Scientist: Which surface does this minibinder cover? Its target is a bacterial protein containing an RNA polymerase alpha subunit C-terminal domain.

Target sequence: MATSKKTLRICNKGHKYYKSTDCPTCPTCEQELEPESGFLSTLSAPARRALENNGITTVQQLSQYSEADILAYHGMGPGSLPKLRAALQTNGLAFKPQSIDKQK

Starting binder: MSLLDLLIERLVERLIEQFPGDADYIEAEVFRRVKRRTGALDRTIKRRIDEILDRKWDEYWRRRS

Co-folded model of the target and the binder:
């Protein structure tokens, strides 16, 4: 069962974590570097640039747009949406609601 | 240029013509086809696709401005 020993470590910033023999990196420091923008790394480079070029770099910003708005960007297509939906849901957010027929 | 890179480049070029607006679909489809045809490691394939797709996407759209 035990393929590695766990040793409590404290990183340069005071975060506590357990280190296996093969994983020296502090995971808390990694998360703090990209807490609201980490979803961009999951996208293809063209899709990532499409969002960045339109000023969308956080999930909070992303939640201000509908899926249709996002699909209109160069480099975005249906293949991109599952990744974006997952990022929003992980952060307790959702895309802006689709148009409702109350604009009569 | 490696044989892996040549395969990826050809697939990316073909798929961009078919799906010019959906880079994430192209990435996934190229990965699926390359993994099926080679014994390369997943992380190697993903790294090469990311680099090649980024470059080929820019070339494709720059020429069609």
């Amino acid at each position: 069962m035990a393929t590695s020993k766990k040793t409590l470590r404290i990183c340069n910033k005071g975060h506590k974590y357990y280190k296996s023999t093969d994983c020296p990196t502090c995971p808390t420091c990694e998360q703090e570097l990209e807490p609201e923008s980490g979803f961009l790394s999951t996208l293809s480079a063209p899709a990532r640039r499409a969002l960045e070029n339109n000023g969308i770099t956080t999930v909070q910003q992303l939640s201000q747009y509908s899926e249709a708005d996002i699909l209109a960007y160069h480099g975005m297509g249906p293949g991109s949406l599952p990744k974006l939906r997952a990022a929003l849901q992980t952060n307790g957010l959702a895309f802006k609601p689709q148009s409702i027929d109350k604009q009569k | 240029m490696s044989l892996l890179d040549l395969l990826i480049e050809r697939l990316v070029e073909r798929l961009i013509e078919q799906f010019p607006g959906d880079a994430d679909y192209i990435e996934a489809e190229v990965f699926r086809r390359v993994k099926r045809r080679t014994g390369a490691l997943d992380r190697t394939i993903k790294r090469r696709i990311d680099e090649i797709l980024d470059r080929k996407w820019d070339e494709y759209w720059r020429r069609r401005s």

Colleague: It covers two neighboring target stretches, T42 to R49 and H74 to K83, where small residues and prolines sit among positive charges. All structures and outcomes here are computed, not measured.

Scientist: What does G21→L/D22→Q/E27→T do to the binder?

Colleague: Loop residues G21 and D22 hydrogen-bond to the target backbone at M76 and G79, while E27 in helix 2 pairs with target K83. Computed binding goes down sharply, and no reliable arrangement emerges. The edits' effects can't be separated.

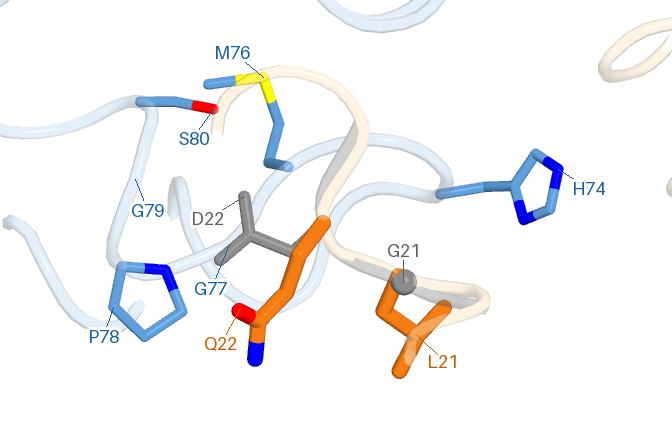
D22→Q/G21→L overlaid near target M76, G77 and G79, with old side chains gray, new ones orange and target residues blue. In every panel, a dashed line is a polar contact in that particular model; the text follows the consensus of the predictions, so the two can differ.

Scientist: And D24→Y/D54→E/D58→H?

Colleague: D24 in helix 2 bonds with target S44, S80 and K83; D54 and D58 in helix 3 pair with target R49. The predicted loss is large, leaving the binder's placement uncertain. Tyrosine may not fit D24's polar niche.

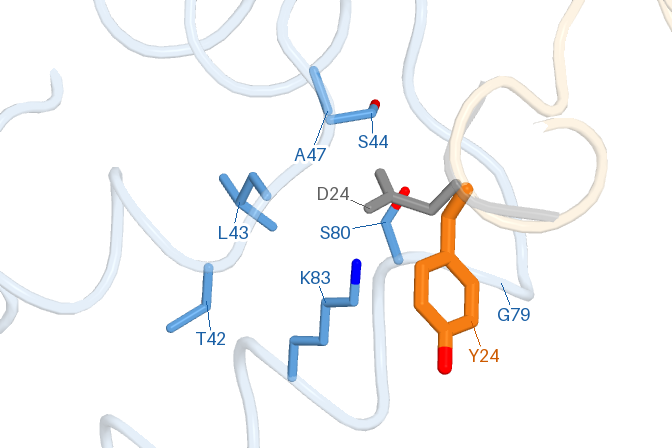
D24→Y overlaid near target S44, S80 and K83.

Scientist: What about D58→Y/W61→L?

Colleague: In helix 3, D58 pairs with target R49 and W61 rests against target H74. Computed binding is essentially unchanged, so the start remains the reference. Y58 finds no lasting partner, L61 still meets H74, and new backbone hydrogen bonds reach target G75 and G77. The salt bridge seems dispensable or compensated.

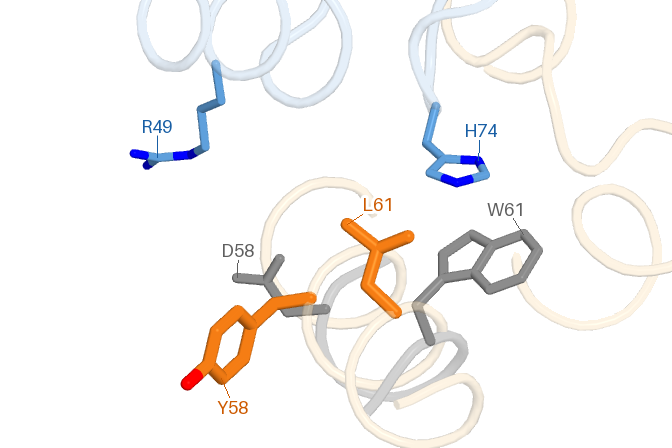
W61→L/D58→Y with target R49 and H74.

Scientist: And D22→Y alone?

Colleague: D22 lies against target G77 and hydrogen-bonds to G79's backbone. This variant ranks far lower, with no dependable complex. Aspartate probably suits the exposed backbone at the start of that target helix in a way a bulky ring cannot.

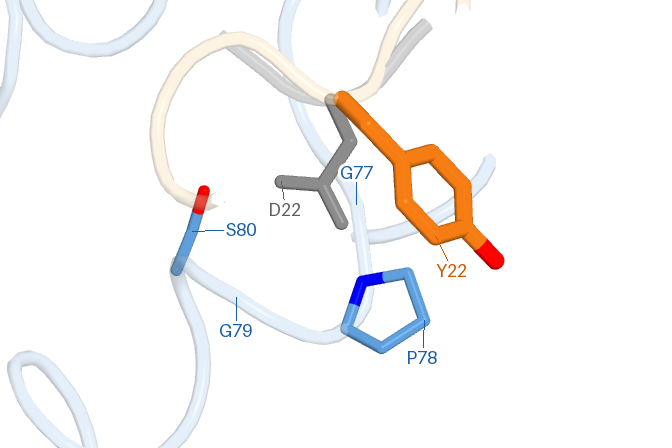
D22→Y overlaid near target G77 to S80.

Scientist: How does D24→V/W61→H fare?

Colleague: D24 engages target S44, S80 and K83, and W61 touches target H74. The predicted effect is strongly negative, and the docking is unresolved. I suspect valine, whose side chain offers neither charge nor hydrogen bonds.

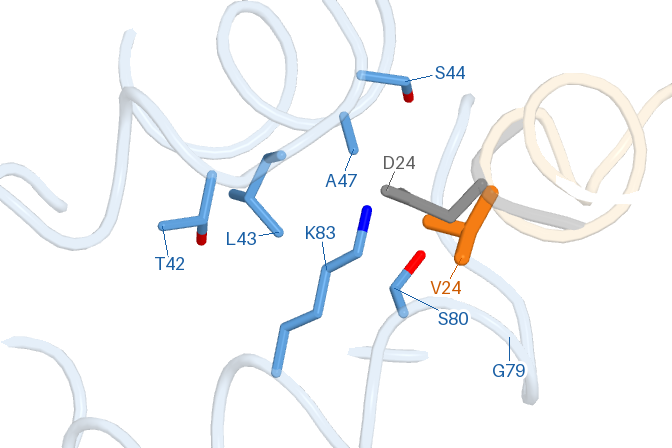
D24→V overlaid near target S44, S80 and K83.

Scientist: What about D22→Y/A23→L/L53→N?

Colleague: D22 bonds to target G79, A23 in helix 2 meets target P46, and L53 in helix 3 grazes target S44. Computed binding falls steeply, with no clear placement. D22→Y did that alone, so the others are hard to judge.

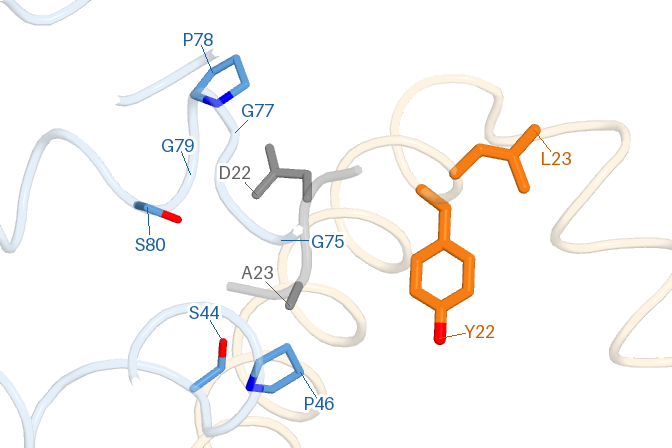
D22→Y/A23→L overlaid near target P46, G77 and G79.

Scientist: And A28→D?

Colleague: A28, in helix 2, has no regular target partner. The edit is predicted to strengthen binding, and this variant becomes the reference. D28 forms a salt bridge with target K83, so charge complementarity likely helps. Elsewhere, binder D50 now pairs with target R48, and binder L53 meets target P46.

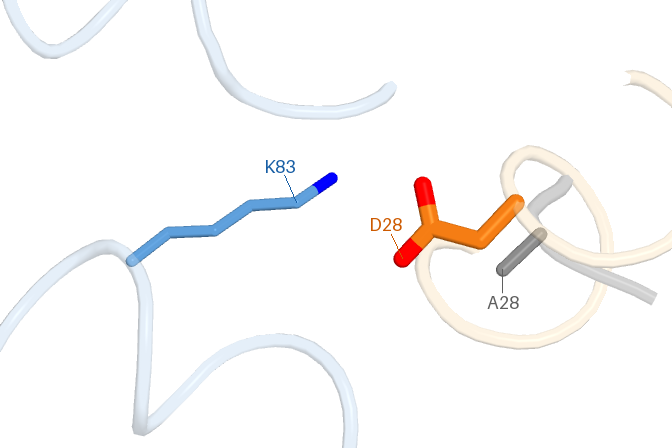
A28→D with target K83.

Scientist: From there, D22→G/A23→L?

Colleague: D22 contacts target G77 and G79, and A23 touches target P46. There is a large predicted loss and no trustworthy arrangement. Glycine removes the carboxylate, and leucine may crowd the proline.

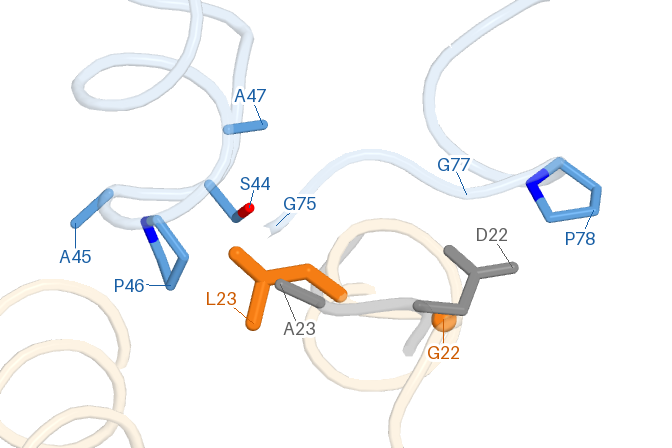
A23→L/D22→G overlaid near target P46 and G77.

Scientist: What does D24→P/D54→F do?

Colleague: D24 nestles among target S44, S80 and K83, while D54 contacts target A45 and R49. The variant ranks far below the reference, its position undetermined. Proline forfeits aspartate's polar bonds and may distort helix 2; phenylalanine's share is unknown.

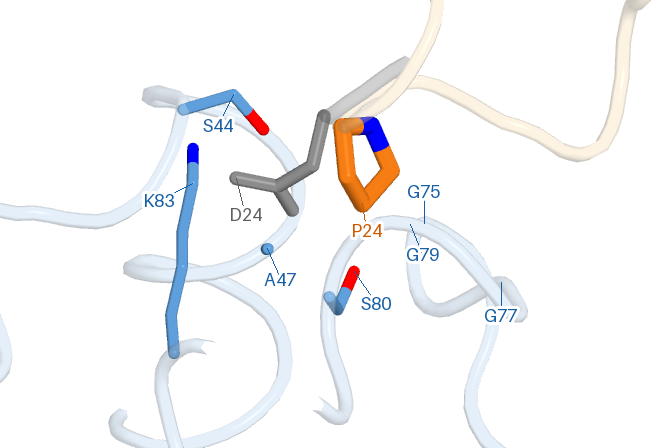
D24→P overlaid near target S44, S80 and K83.

Scientist: And D22→S/D50→E/D54→R?

Colleague: These aspartates engage target G79, R48 and R49, respectively. The edits are predicted to weaken binding greatly, leaving no credible complex. Serine may substitute poorly at the target backbone, and arginine could repel R49.

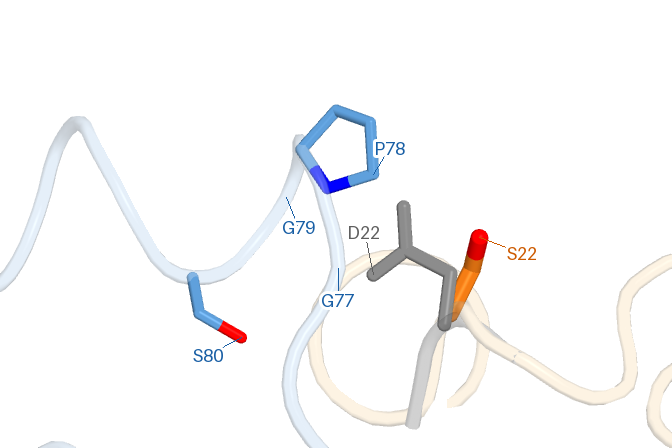
D22→S overlaid near target G77 to S80.

Scientist: How about D22→T/D50→Y?

Colleague: D22 holds target G79's backbone, and D50 in helix 3 pairs with target R48. Computed binding goes far down, without a settled placement. Losing either carboxylate could be responsible.

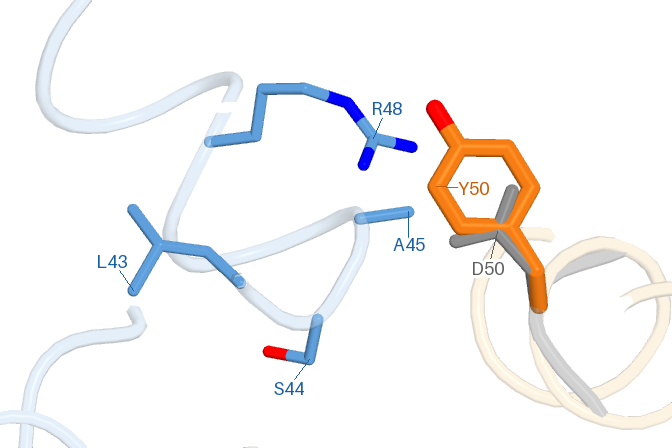
D50→Y overlaid near target A45 and R48.

Scientist: And G21→Y/D28→W/W57→V?

Colleague: G21 skims target G75 to G77, D28 pairs with target K83, and W57 in helix 3 covers target P46, H74 and G75. The predicted loss is large. Y21 makes a backbone hydrogen bond to G77, but V57 keeps only P46, and binder positions 27 and 28 lose their salt bridges to K83. Reduced coverage and charge pairing probably outweigh the new contacts.

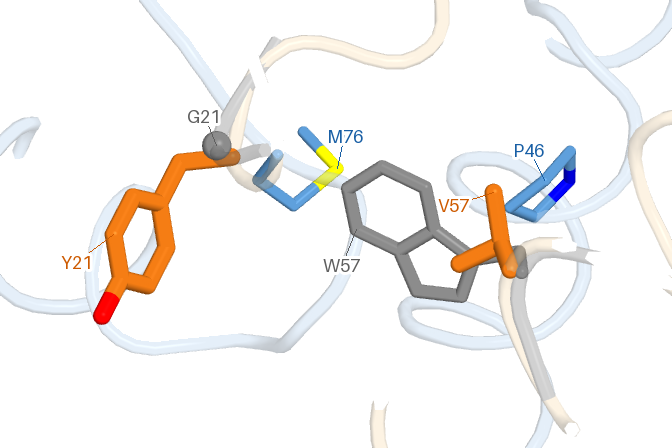
W57→V/G21→Y overlaid near target P46 and M76.

Scientist: What about A23→S/E27→N?

Colleague: A23 touches target P46; E27 contacts target S44 and K83. This is a predicted gain, carried forward as the reference. S23 keeps P46 and hydrogen-bonds to target S44 and G75's backbone. N27 retains S44 but not K83, and binder D24 gives up some contact with S44. The small hydroxyl plausibly repays those losses, though neither edit is isolated.

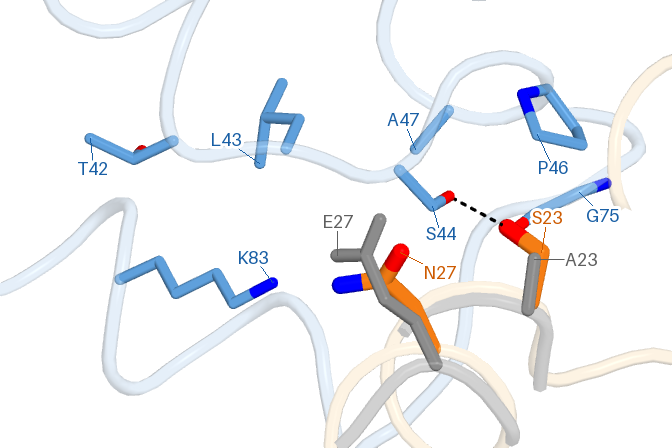
A23→S/E27→N with target S44, P46, G75 and K83.

Scientist: And F19→Y/G21→N/I26→A?

Colleague: F19 in the loop and I26 in helix 2 lack persistent target contacts, while G21 brushes target G75 to G77. The variant ranks higher and becomes the reference. N21 only grazes target M76 to P78, and the others still lack partners, so the contacts don't explain it.

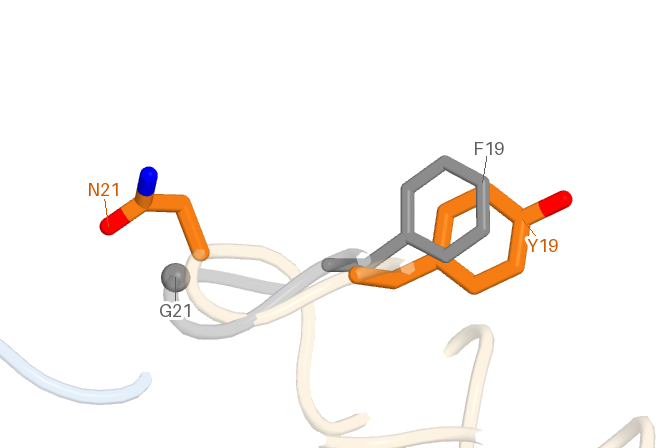
G21→N/F19→Y, with no target residue close enough to draw.

Scientist: How does N21→I/S23→L fare?

Colleague: N21 skims target M76 to P78, and S23 bonds with target S44 and G75. The predicted effect is strongly negative. I21 remains peripheral, L23 touches only target P46, and binder D22 slips off target G77. Leucine's bulk and missing hydroxyl are the likelier cause.

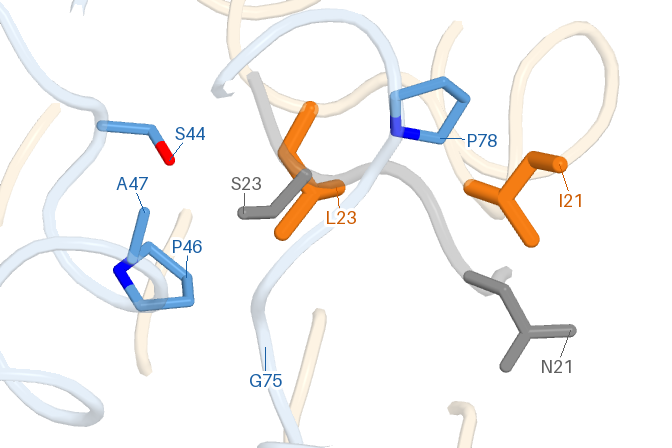
S23→L/N21→I with target S44, P46, G75 and P78.

Scientist: And Y25→R/D54→L/R64→N?

Colleague: Y25 in helix 2 grazes target G79. In helix 3, D54 touches target A45 and pairs with R49, while R64 has no stable target partner. Computed binding goes up, giving a new reference. L54 lies against target A45, P46 and R49, and binder D50 also reaches A45; R25 and N64 make no lasting contact. Nonpolar packing may outweigh the lost salt bridge, though the other edits could contribute.

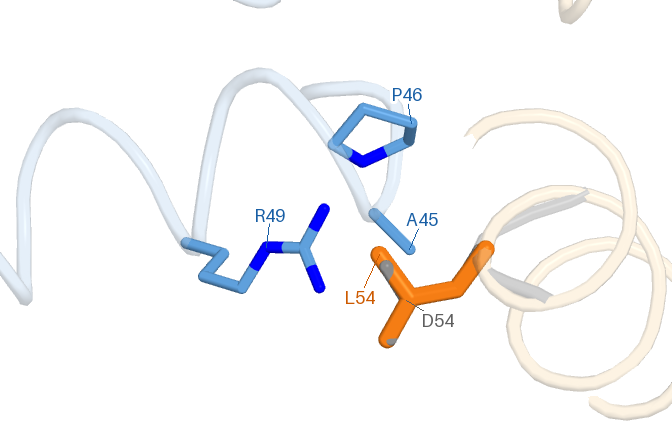
D54→L overlaid near target A45, P46 and R49.

Scientist: Which design ranks highest overall?

Colleague: That one, predicted to bind far better than the start. It carries F19→Y/G21→N/A23→S/Y25→R/I26→A/E27→N/A28→D/D54→L/R64→N.

Its sequence: MSLLDLLIERLVERLIEQYPNDSDRANDEVFRRVKRRTGALDRTIKRRIDEILLRKWDEYWRRNS

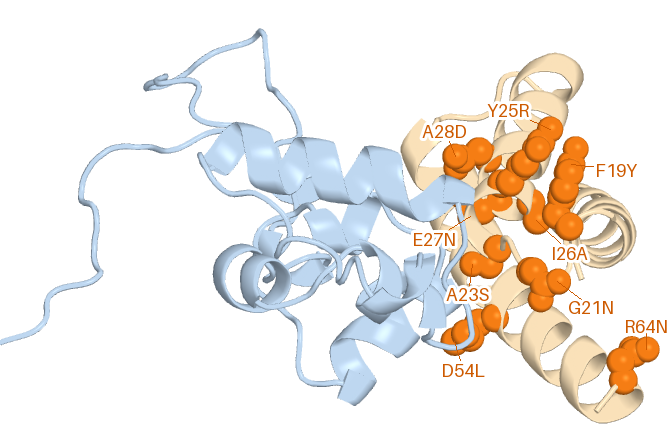
The final complex, target pale blue and binder pale orange, with side chains that differ from the start as orange spheres.

Scientist: So what does this target want from a binder?

Colleague: The predictions favor short polar side chains at the center: binder D22 at target G79's backbone, S23 between target S44 and G75, and D24 among target S44, S80 and K83. Around them, they favor acidic D28, D50 and the more expendable D58, facing target K83, R48 and R49, respectively. Binder L53, L54 and W57 give target P46 hydrophobic cover, with W57 and W61 reaching target H74.

Avoid replacing binder D22 or D24, putting leucine at 23, or shrinking W57, bearing in mind that only D22→Y and A28→D appear as single edits.